# An antibody Fv against a HAD family hydrolase

The target is a HAD family hydrolase from Actinomycetes, and the sequence here may be just one domain of it. The site combines a partly hydrophobic helix, a neighbouring strand, and charged residues from a loop and a second helix.

Target sequence: MRGLIVDYFGVLDGTEEDRESWREIFIGARANDVRLAVLSNEPEGPGADRVREDARAYGIDHVVLSGLTGVEKPDPEAFLEAARRLELEPRECVMVDDAIENVLGAVQTGMIGVFYQVFDRAAVEIRGLLGLDEAV

Starting Fv: VH: EVQLVQSGAEVKKPGASVKVSCKASGYTSKSQLFHWVRQAPGQGLEWIGGILGGDRLKFYRRKFQGRVTMTADTSTSTVYMELSSLRSEDTAVYYCARNAENTVIFDYWGQGTLVTVSS VL: DVQVTQSPSSLSASVGDRVTITCRSSESVKYGSVLHSLSWYLHKPGKAPQLLIYEVSIRASGVPDRFSGSGSGTDFTLTISSLQPEDFATYYCQQQEVLYATFGQGTKVEIK

A model of the two together, with the target as the first chain:
């Protein structure tokens, strides 16, 4: 897989331990030529500002927010917009989200979905899909 | 407690359509996945399809594609399955089911609706 | 489409017996993903199906300890450690492949 698209709230906004582990995944992903985006159902305002700030801190270049695009998950156009910004086909992308409807919406566009519950379980799937489960 | 209450038994002629309803007790969230499963006499369970996000996402088994339509009315907490061009082999008990929270598994089931297709 | 085959198609057993039902999937079930799961259901005549086991080995809420699930890859087992009179039913395995579900043909368990 060549794209990793992640939800922010419930996924990237956890404990400092989880945040550090995410930074390691994102470093490994970039080193493996995986393109990164955040896809969030978030209106413009302080929440959207926090999403942008934290995405920048993670080194994620693409932040796709429903407040700017006018489309939200689980609508297919939300996922297609994220894939378009990565310049990838949906089948090349992994979507990680803590809401099952958003994961199923992404899969319906041809993406591989990862349903996020806890970091350690999701990380096994993500590393496998991105080719990061070897020595880093 | 979640309860799923389905509409009553139906008798239909070949070529007709049937629309079965499934009302969930309490609020039906836009994030909830409802499934339809049937059992013909002497047969096992057969998954037909599902509907998610109130009325946003629909997934049908290929066998039923073109004959089945699933819809939802969130204001009444009700989902529907319509099966068209009925044949005698469509005679079955039709169940609605709902996922457990944050899973895709069928944890809550309706009581079933008998649909009989006969001449 | 994924195909799911159960064995045996039926069996008879006495109260207190250990009962084993097997399920084979045409496609491997991936561990660590809730979107790719193998589940077991119980179905009695005139009643709705009841979830017993999900994600291969996790008992649903309220399911007695005598029910257990195991397996990996393409081969899975439901075990009833000590059969009770209320356990006579038809048992179905079900593989979920992301959006689509496939049931096995069922195993009828009859109490002698």
């Amino acid at each position: 897989m060549r794209g990793l698209i992640v939800d922010y709230f419930g996924v990237l906004d956890g404990t400092e331990e989880d945040r550090e582990s995410w930074r390691e995944i994102f470093i490994g992903a970039r080193a493996n030529d995986v393109r990164l985006a955040v896809l969030s159902n978030e209106p413009e305002g302080p929440g959207a500002d926090r999403v942008r700030e934290d995405a920048r801190a993670y080194g994620i270049d693409h932040v796709v927010l429903s407040g700017l695009t006018g489309v939200e998950k689980p609508d297919p156009e939300a996922f297609l917009e994220a894939a378009r910004r990565l310049e990838l086909e949906p089948r090349e992308c992994v979507m990680v989200d803590d809401a099952i409807e958003n994961v199923l919406g992404a899969v319906q566009t041809g993406m591989i979905g990862v349903f996020y519950q806890v970091f350690d379980r999701a990380a096994v799937e993500i590393r496998g899909l991105l080719g990061l489960d070897e020595a880093v | 407690e979640v309860q799923l209450v389905q509409s009553g038994a139906e008798v239909k002629k070949p070529g007709a359509s049937v629309k079965v309803s499934c009302k969930a007790s309490g609020y039906t969230s836009k994030s909830q996945l409802f499934h339809w499963v049937r059992q013909a006499p002497g047969q096992g369970l057969e998954w037909i399809g599902g509907i998610l996000g109130g009325d946003r996402l629909k997934f049908y088994r290929r066998k039923f594609q073109g004959r089945v339509t699933m819809t939802a009315d969130t204001s009444t907490s009700t989902v529907y399955m319509e099966l068209s061009s009925l044949r005698s082999e469509d005679t079955a008990v039709y169940y609605c089911a709902r996922n457990a929270e944050n899973t895709v598994i069928f944890d809550y089931w309706g009581q079933g609706t008998l649909v009989t297709v006969s001449s | 489409d994924v195909q799911v085959t159960q064995s045996p198609s039926s069996l008879s057993a006495s109260v207190g017996d250990r009962v084993t039902i097997t399920c084979r999937s045409s496609e491997s079930v991936k561990y660590g993903s809730v979107l790719h799961s193998l589940s077991w259901y119980l179905h009695k005549p005139g009643k709705a199906p009841q979830l017993l086991i999900y994600e291969v080995s996790i008992r649903a809420s309220g399911v007695p300890d005598r029910f257990s699930g195991s397996g990996s890859g393409t081969d899975f087992t439901l075990t009833i450690s000590s059969l009770q009179p209320e356990d006579f039913a038809t048992y179905y395995c079900q593989q979920q492949e992301v959006l689509y579900a496939t049931f096995g043909q069922g195993t009828k368990v009859e109490i002698k």

All structures and binding outcomes here are computed, and none has been measured. Numbering runs sequentially along each chain and follows no antibody scheme.

At the start, heavy L52, heavy L57 and light L99 gather around target L104 on the central helix. Along that helix, heavy V104 rests on target I100, light V98 meets target V107, and heavy K58 makes a backbone hydrogen bond to target Q108. Heavy N102 and light V34 lie against target F115 in the strand. At the edges, heavy R56 forms a salt bridge with target D75, and light S33 hydrogen bonds to target E125. Each candidate is built on the best design so far, the template, and compared with it.

## The loops around the central helix

The first candidate makes three light-chain replacements: H to N at position 36, E to D at position 97 and V to G at position 98. The computed verdict is beneficial. Light positions 36 and 97 have no stable contact with the target before or after, and the glycine gives up the valine's contact with target V107.

The surrounding packing shifts as well. Heavy L33 reaches target L104 and light L99 reaches target Q108, while heavy L52, L57 and F59 let go of target L104, P74 and Q108, respectively. Glycine may let CDR-L3 settle differently, but we cannot credit any one replacement. All three enter the template.

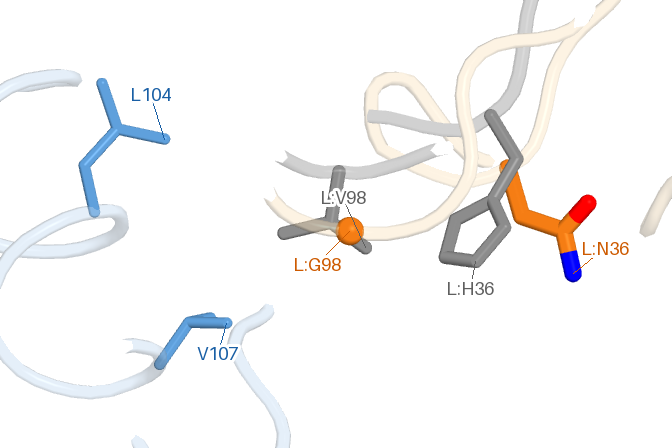
Light V to G at position 98 and H to N at position 36, with old side chains in gray, new ones in orange, and target L104 and V107 in blue. These views use one predicted model apiece and draw its polar contacts as dashes; the text counts only contacts that most of the models share.

The candidate with Q to L at heavy position 32 is predicted to bind about as tightly as the template. Neither side chain holds a contact with the target from this spot in CDR-H1, so the added hydrophobic surface apparently finds no partner. The glutamine stays.

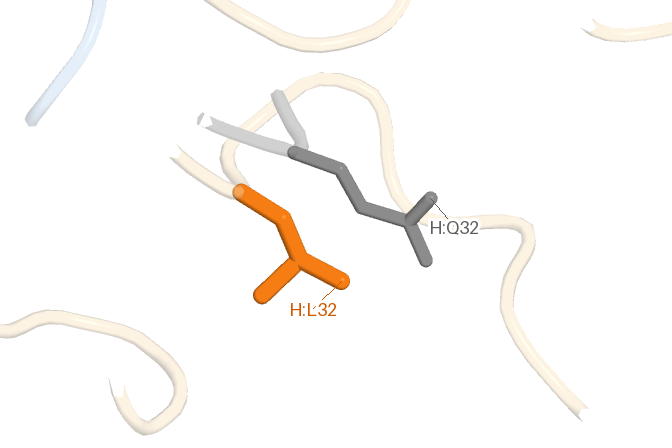
Heavy Q to L at position 32, with no target residue near enough to draw.

When V to L at heavy position 104 is modeled, the complex is stabilized. In this CDR-H3 position valine reaches only target I100, whereas leucine spans target I100 and L104, one helical turn apart. Its extra carbon plausibly supplies the reach to cover both. Nearby, heavy N102 gains a hydrogen bond to the backbone of target D98. The leucine is carried forward.

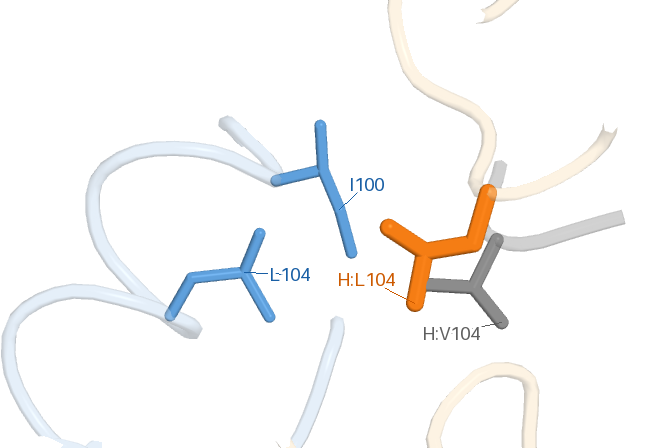
Heavy V to L at position 104, beside target I100 and L104.

## CDR-H3 and the light loops, from strand to helix

Next come L to Y at heavy position 104, G to A at light position 32 and V to D at light position 34. With these installed, the Fv is expected to be a far inferior binder. It cannot be placed reliably on the target, so we have only the old contacts to reason from. Tyrosine may be too bulky for the leucine's seat, and aspartate puts a charge where valine lay against target F115. Light G32 only grazes target R121. The effects cannot be separated, and none of the three is kept.

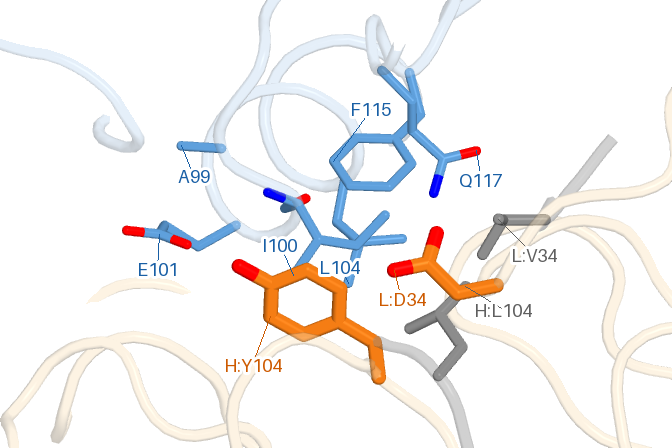
Heavy L to Y at position 104 and light V to D at position 34, laid onto the template's pose beside target A99, I100, E101, L104, F115 and Q117.

For L to H at heavy position 52 with N to E at heavy position 102, the predicted outcome is a loss of affinity. Histidine keeps the leucine's contacts with target P74 and E101. The visible change is at heavy 102, where asparagine hydrogen bonds to the backbone of target D98 and I100 and leans on F115, while glutamate merely brushes target F115 and Q117. Glutamate is longer and lacks the amide's hydrogen bond donor, which could explain the loss, though the histidine may contribute. The template stands.

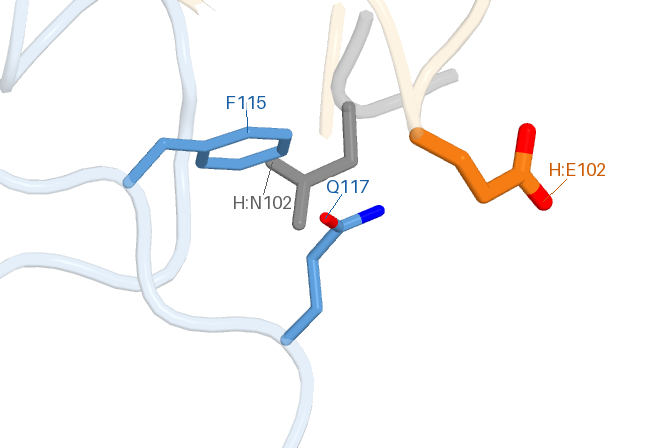
Heavy N to E at position 102 near target F115 and Q117, with the old binder laid onto the new pose.

On Y to T at light position 100, the computed verdict is detrimental. Neither residue engages the target steadily, so the contacts do not explain it. The ring may support CDR-L3 from within the Fv, and it is retained.

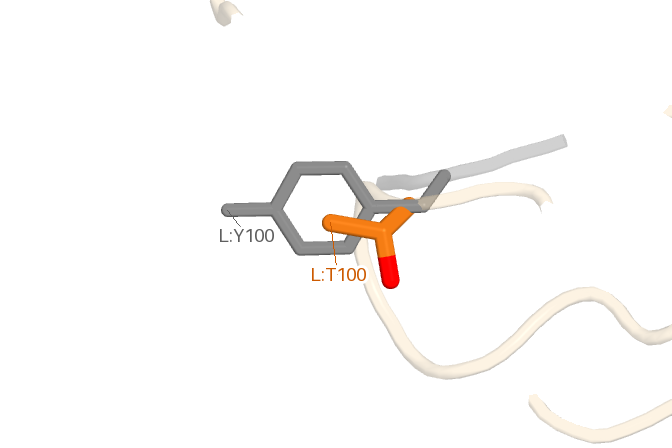
Light Y to T at position 100, with no target residue within drawing range.

The candidate with V to Q at light position 34 is predicted to bind far less tightly than the template. Valine sits against target F115, but glutamine only skims target Q117 and E125. The disturbance crosses to the other chain, where heavy N102 loses both hydrogen bonds to the target backbone and its own contact with F115. I infer that a small hydrophobic residue here helps seat CDR-H3, which also fits the earlier candidate carrying aspartate. Valine stays.

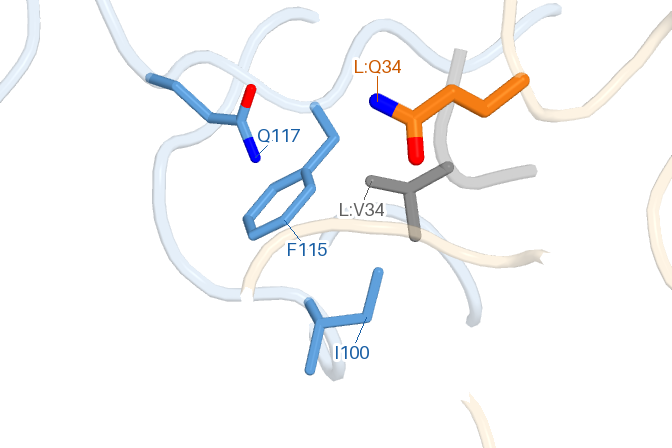
Light V to Q at position 34, with target I100, F115 and Q117.

## The face of the central helix

When L to F at light position 99 is modeled, the complex is strongly destabilized. Both side chains contact target L104, V107 and Q108, but with phenylalanine present, heavy L33 loses target L104. The rigid ring probably fits this shared surface less well and disturbs its neighbours, so touching the same residues need not mean packing equally well. The template keeps leucine.

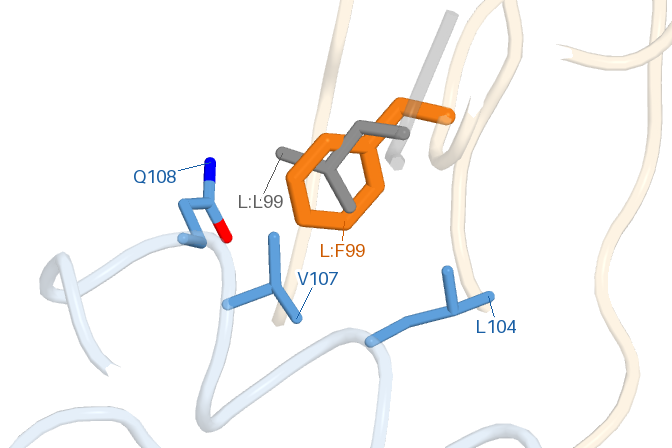
Light L to F at position 99, against target L104, V107 and Q108.

With L to I at heavy position 57 and N to S at heavy position 102, the Fv is expected to be a much poorer binder. No dependable binding arrangement emerges. In the template, heavy L57 covers target L104, G105 and Q108, where the glycine allows a close approach to the helix. Isoleucine's earlier branch may fit badly there, and serine may be too short for the asparagine's hydrogen bonds. Either or both could be responsible, and both are dropped.

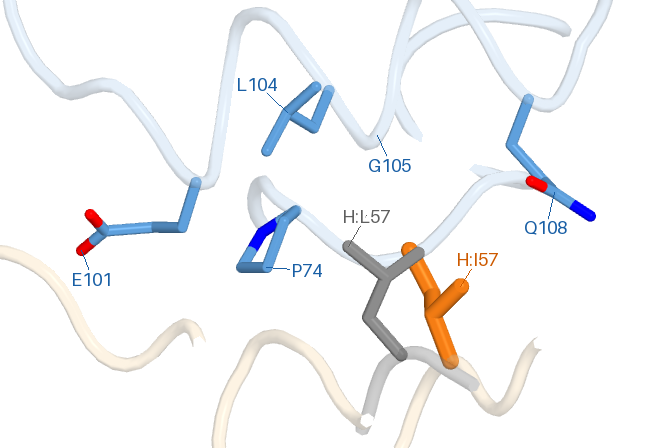
Heavy L to I at position 57, with target P74, E101, L104, G105 and Q108.

For L to I at heavy position 104, the prediction is a loss of affinity. Isoleucine holds target I100 but misses target L104, just as valine did. Since leucine and isoleucine are isomers, this points to shape: branching farther from the backbone seems to suit the site. Leucine remains.

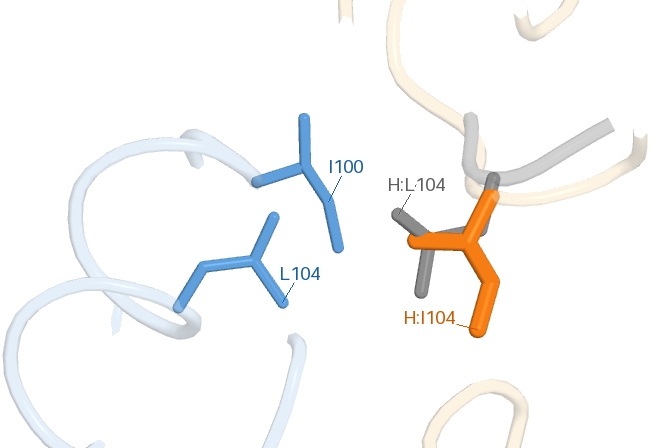
Heavy L to I at position 104, beside target I100 and L104.

On L to F at heavy position 104, the computed verdict is severely detrimental. The Fv has no reliable placement, so there are no new contacts to inspect. This time an aromatic ring is the only change, which suggests that the space beside target I100 is limited and that tyrosine may have met the same difficulty. The template is unchanged.

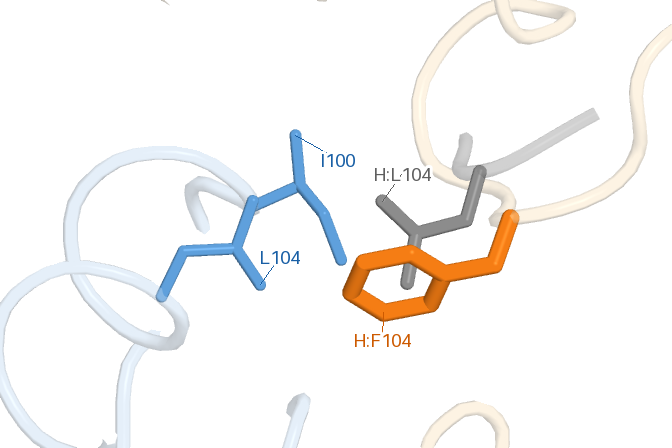
Heavy L to F at position 104, with target I100 and L104.

## The rim: CDR-H3, CDR-H1 and the light loops

The candidate with T to S at heavy position 103 is predicted to bind more tightly than the template. Both residues only graze target I100, so the contacts offer no explanation. Losing a methyl group might ease the loop between heavy N102 and heavy L104. Serine joins the template.

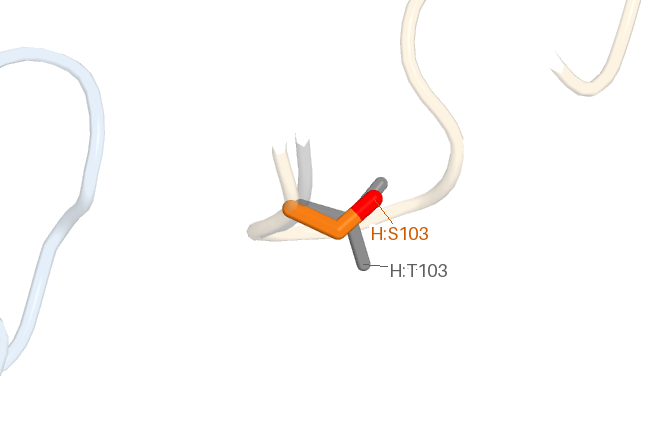
Heavy T to S at position 103, with no target residue close enough to show.

When T to I at heavy position 28 and A to Y at heavy position 100 are modeled together, the complex is destabilized. Neither position makes a lasting target contact in either form. An effect on loop shape is possible, but the contacts are silent on the cause. Neither replacement is kept.

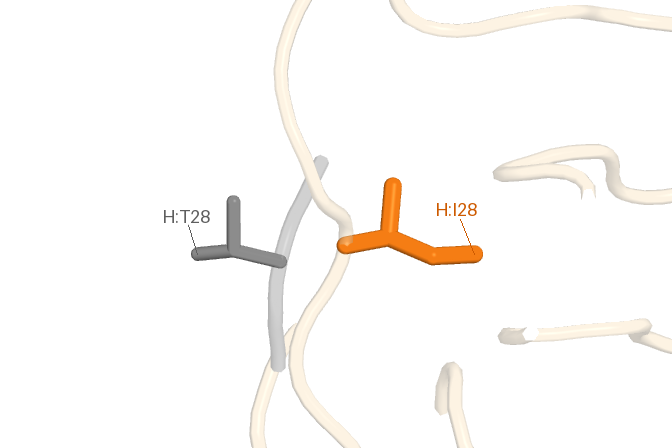
Heavy T to I at position 28, with no target residue near enough to appear.

With L to V at heavy position 33, S to T at heavy position 103 and G to V at light position 32, we expect a far inferior binder from the model. The shorter heavy V33 hardly reaches target L104, and the other two positions lose their faint contacts. Heavy N102 loses its bond to target D98, although heavy R56 gains target P74. Restoring threonine undoes an earlier gain, and thinner packing on the helix probably adds to the cost. The template stays as it is.

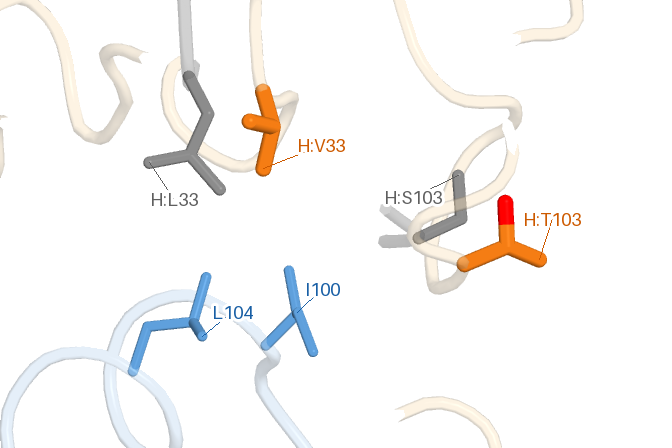
Heavy L to V at position 33 and S to T at position 103, with target I100 and L104.

For G to I at light position 32 with A to F at light position 101, the predicted outcome is a gain of affinity. Where glycine only brushes target R121 and E125, light I32 makes a backbone hydrogen bond to E125. Light Y31 now lies against target E125 and L129, and heavy R56 against target P74. In exchange, heavy L104 releases target L104, and light V34 releases target F115.

CDR-L1 seems to settle toward the second helix. Light position 101 has no stable target contact either way, but could act indirectly. Alanine and valine at light 32 also came with other replacements, so we cannot isolate a preference for isoleucine. Both replacements are kept.

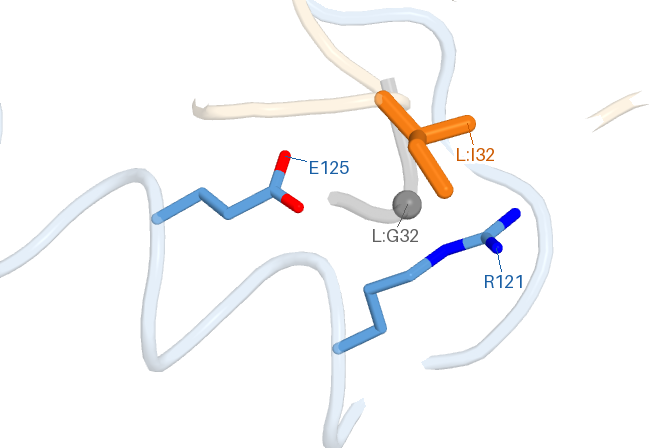
Light G to I at position 32, beside target R121 and E125.

## The interface as a whole

That last candidate is the best of the run and is predicted to bind far better than the start. It carries heavy S103 and L104, and light I32, N36, D97, G98 and F101.

Final Fv: VH: EVQLVQSGAEVKKPGASVKVSCKASGYTSKSQLFHWVRQAPGQGLEWIGGILGGDRLKFYRRKFQGRVTMTADTSTSTVYMELSSLRSEDTAVYYCARNAENSLIFDYWGQGTLVTVSS VL: DVQVTQSPSSLSASVGDRVTITCRSSESVKYISVLNSLSWYLHKPGKAPQLLIYEVSIRASGVPDRFSGSGSGTDFTLTISSLQPEDFATYYCQQQDGLYFTFGQGTKVEIK

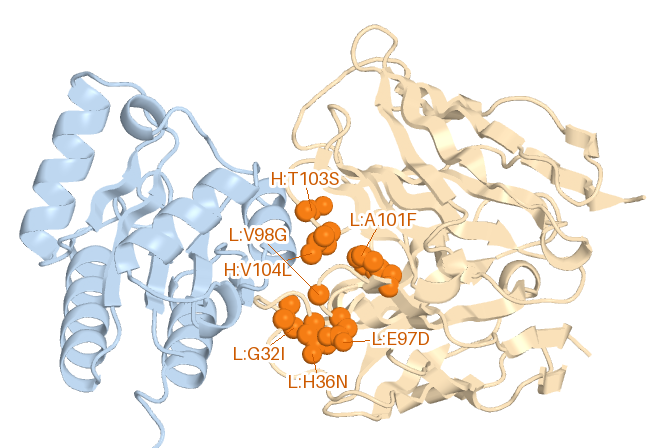
The final complex, with the target in pale blue, the binder in pale orange and the side chains that differ from the start as orange spheres.

The predictions favor aliphatic packing along the central helix, with leucines at heavy 33, heavy 57 and light 99 around target L104, and another at heavy 104 against target I100. They favor asparagine at heavy 102, which bonds to the target backbone, with a small serine beside it. Polar contacts frame this core: heavy R56 and the K58 backbone bond engage target D75 and Q108, light I32 and S33 hydrogen bond to target E125, and light E55 pairs with target R121. Most of that polar frame is never varied, so its importance is inferred from the structure.

The predictions disfavor aromatic rings at heavy 104 and light 99, beta-branched residues at heavy 104, and polar replacements for light V34. They also favor keeping light Y100, even though it makes no steady contact with the target.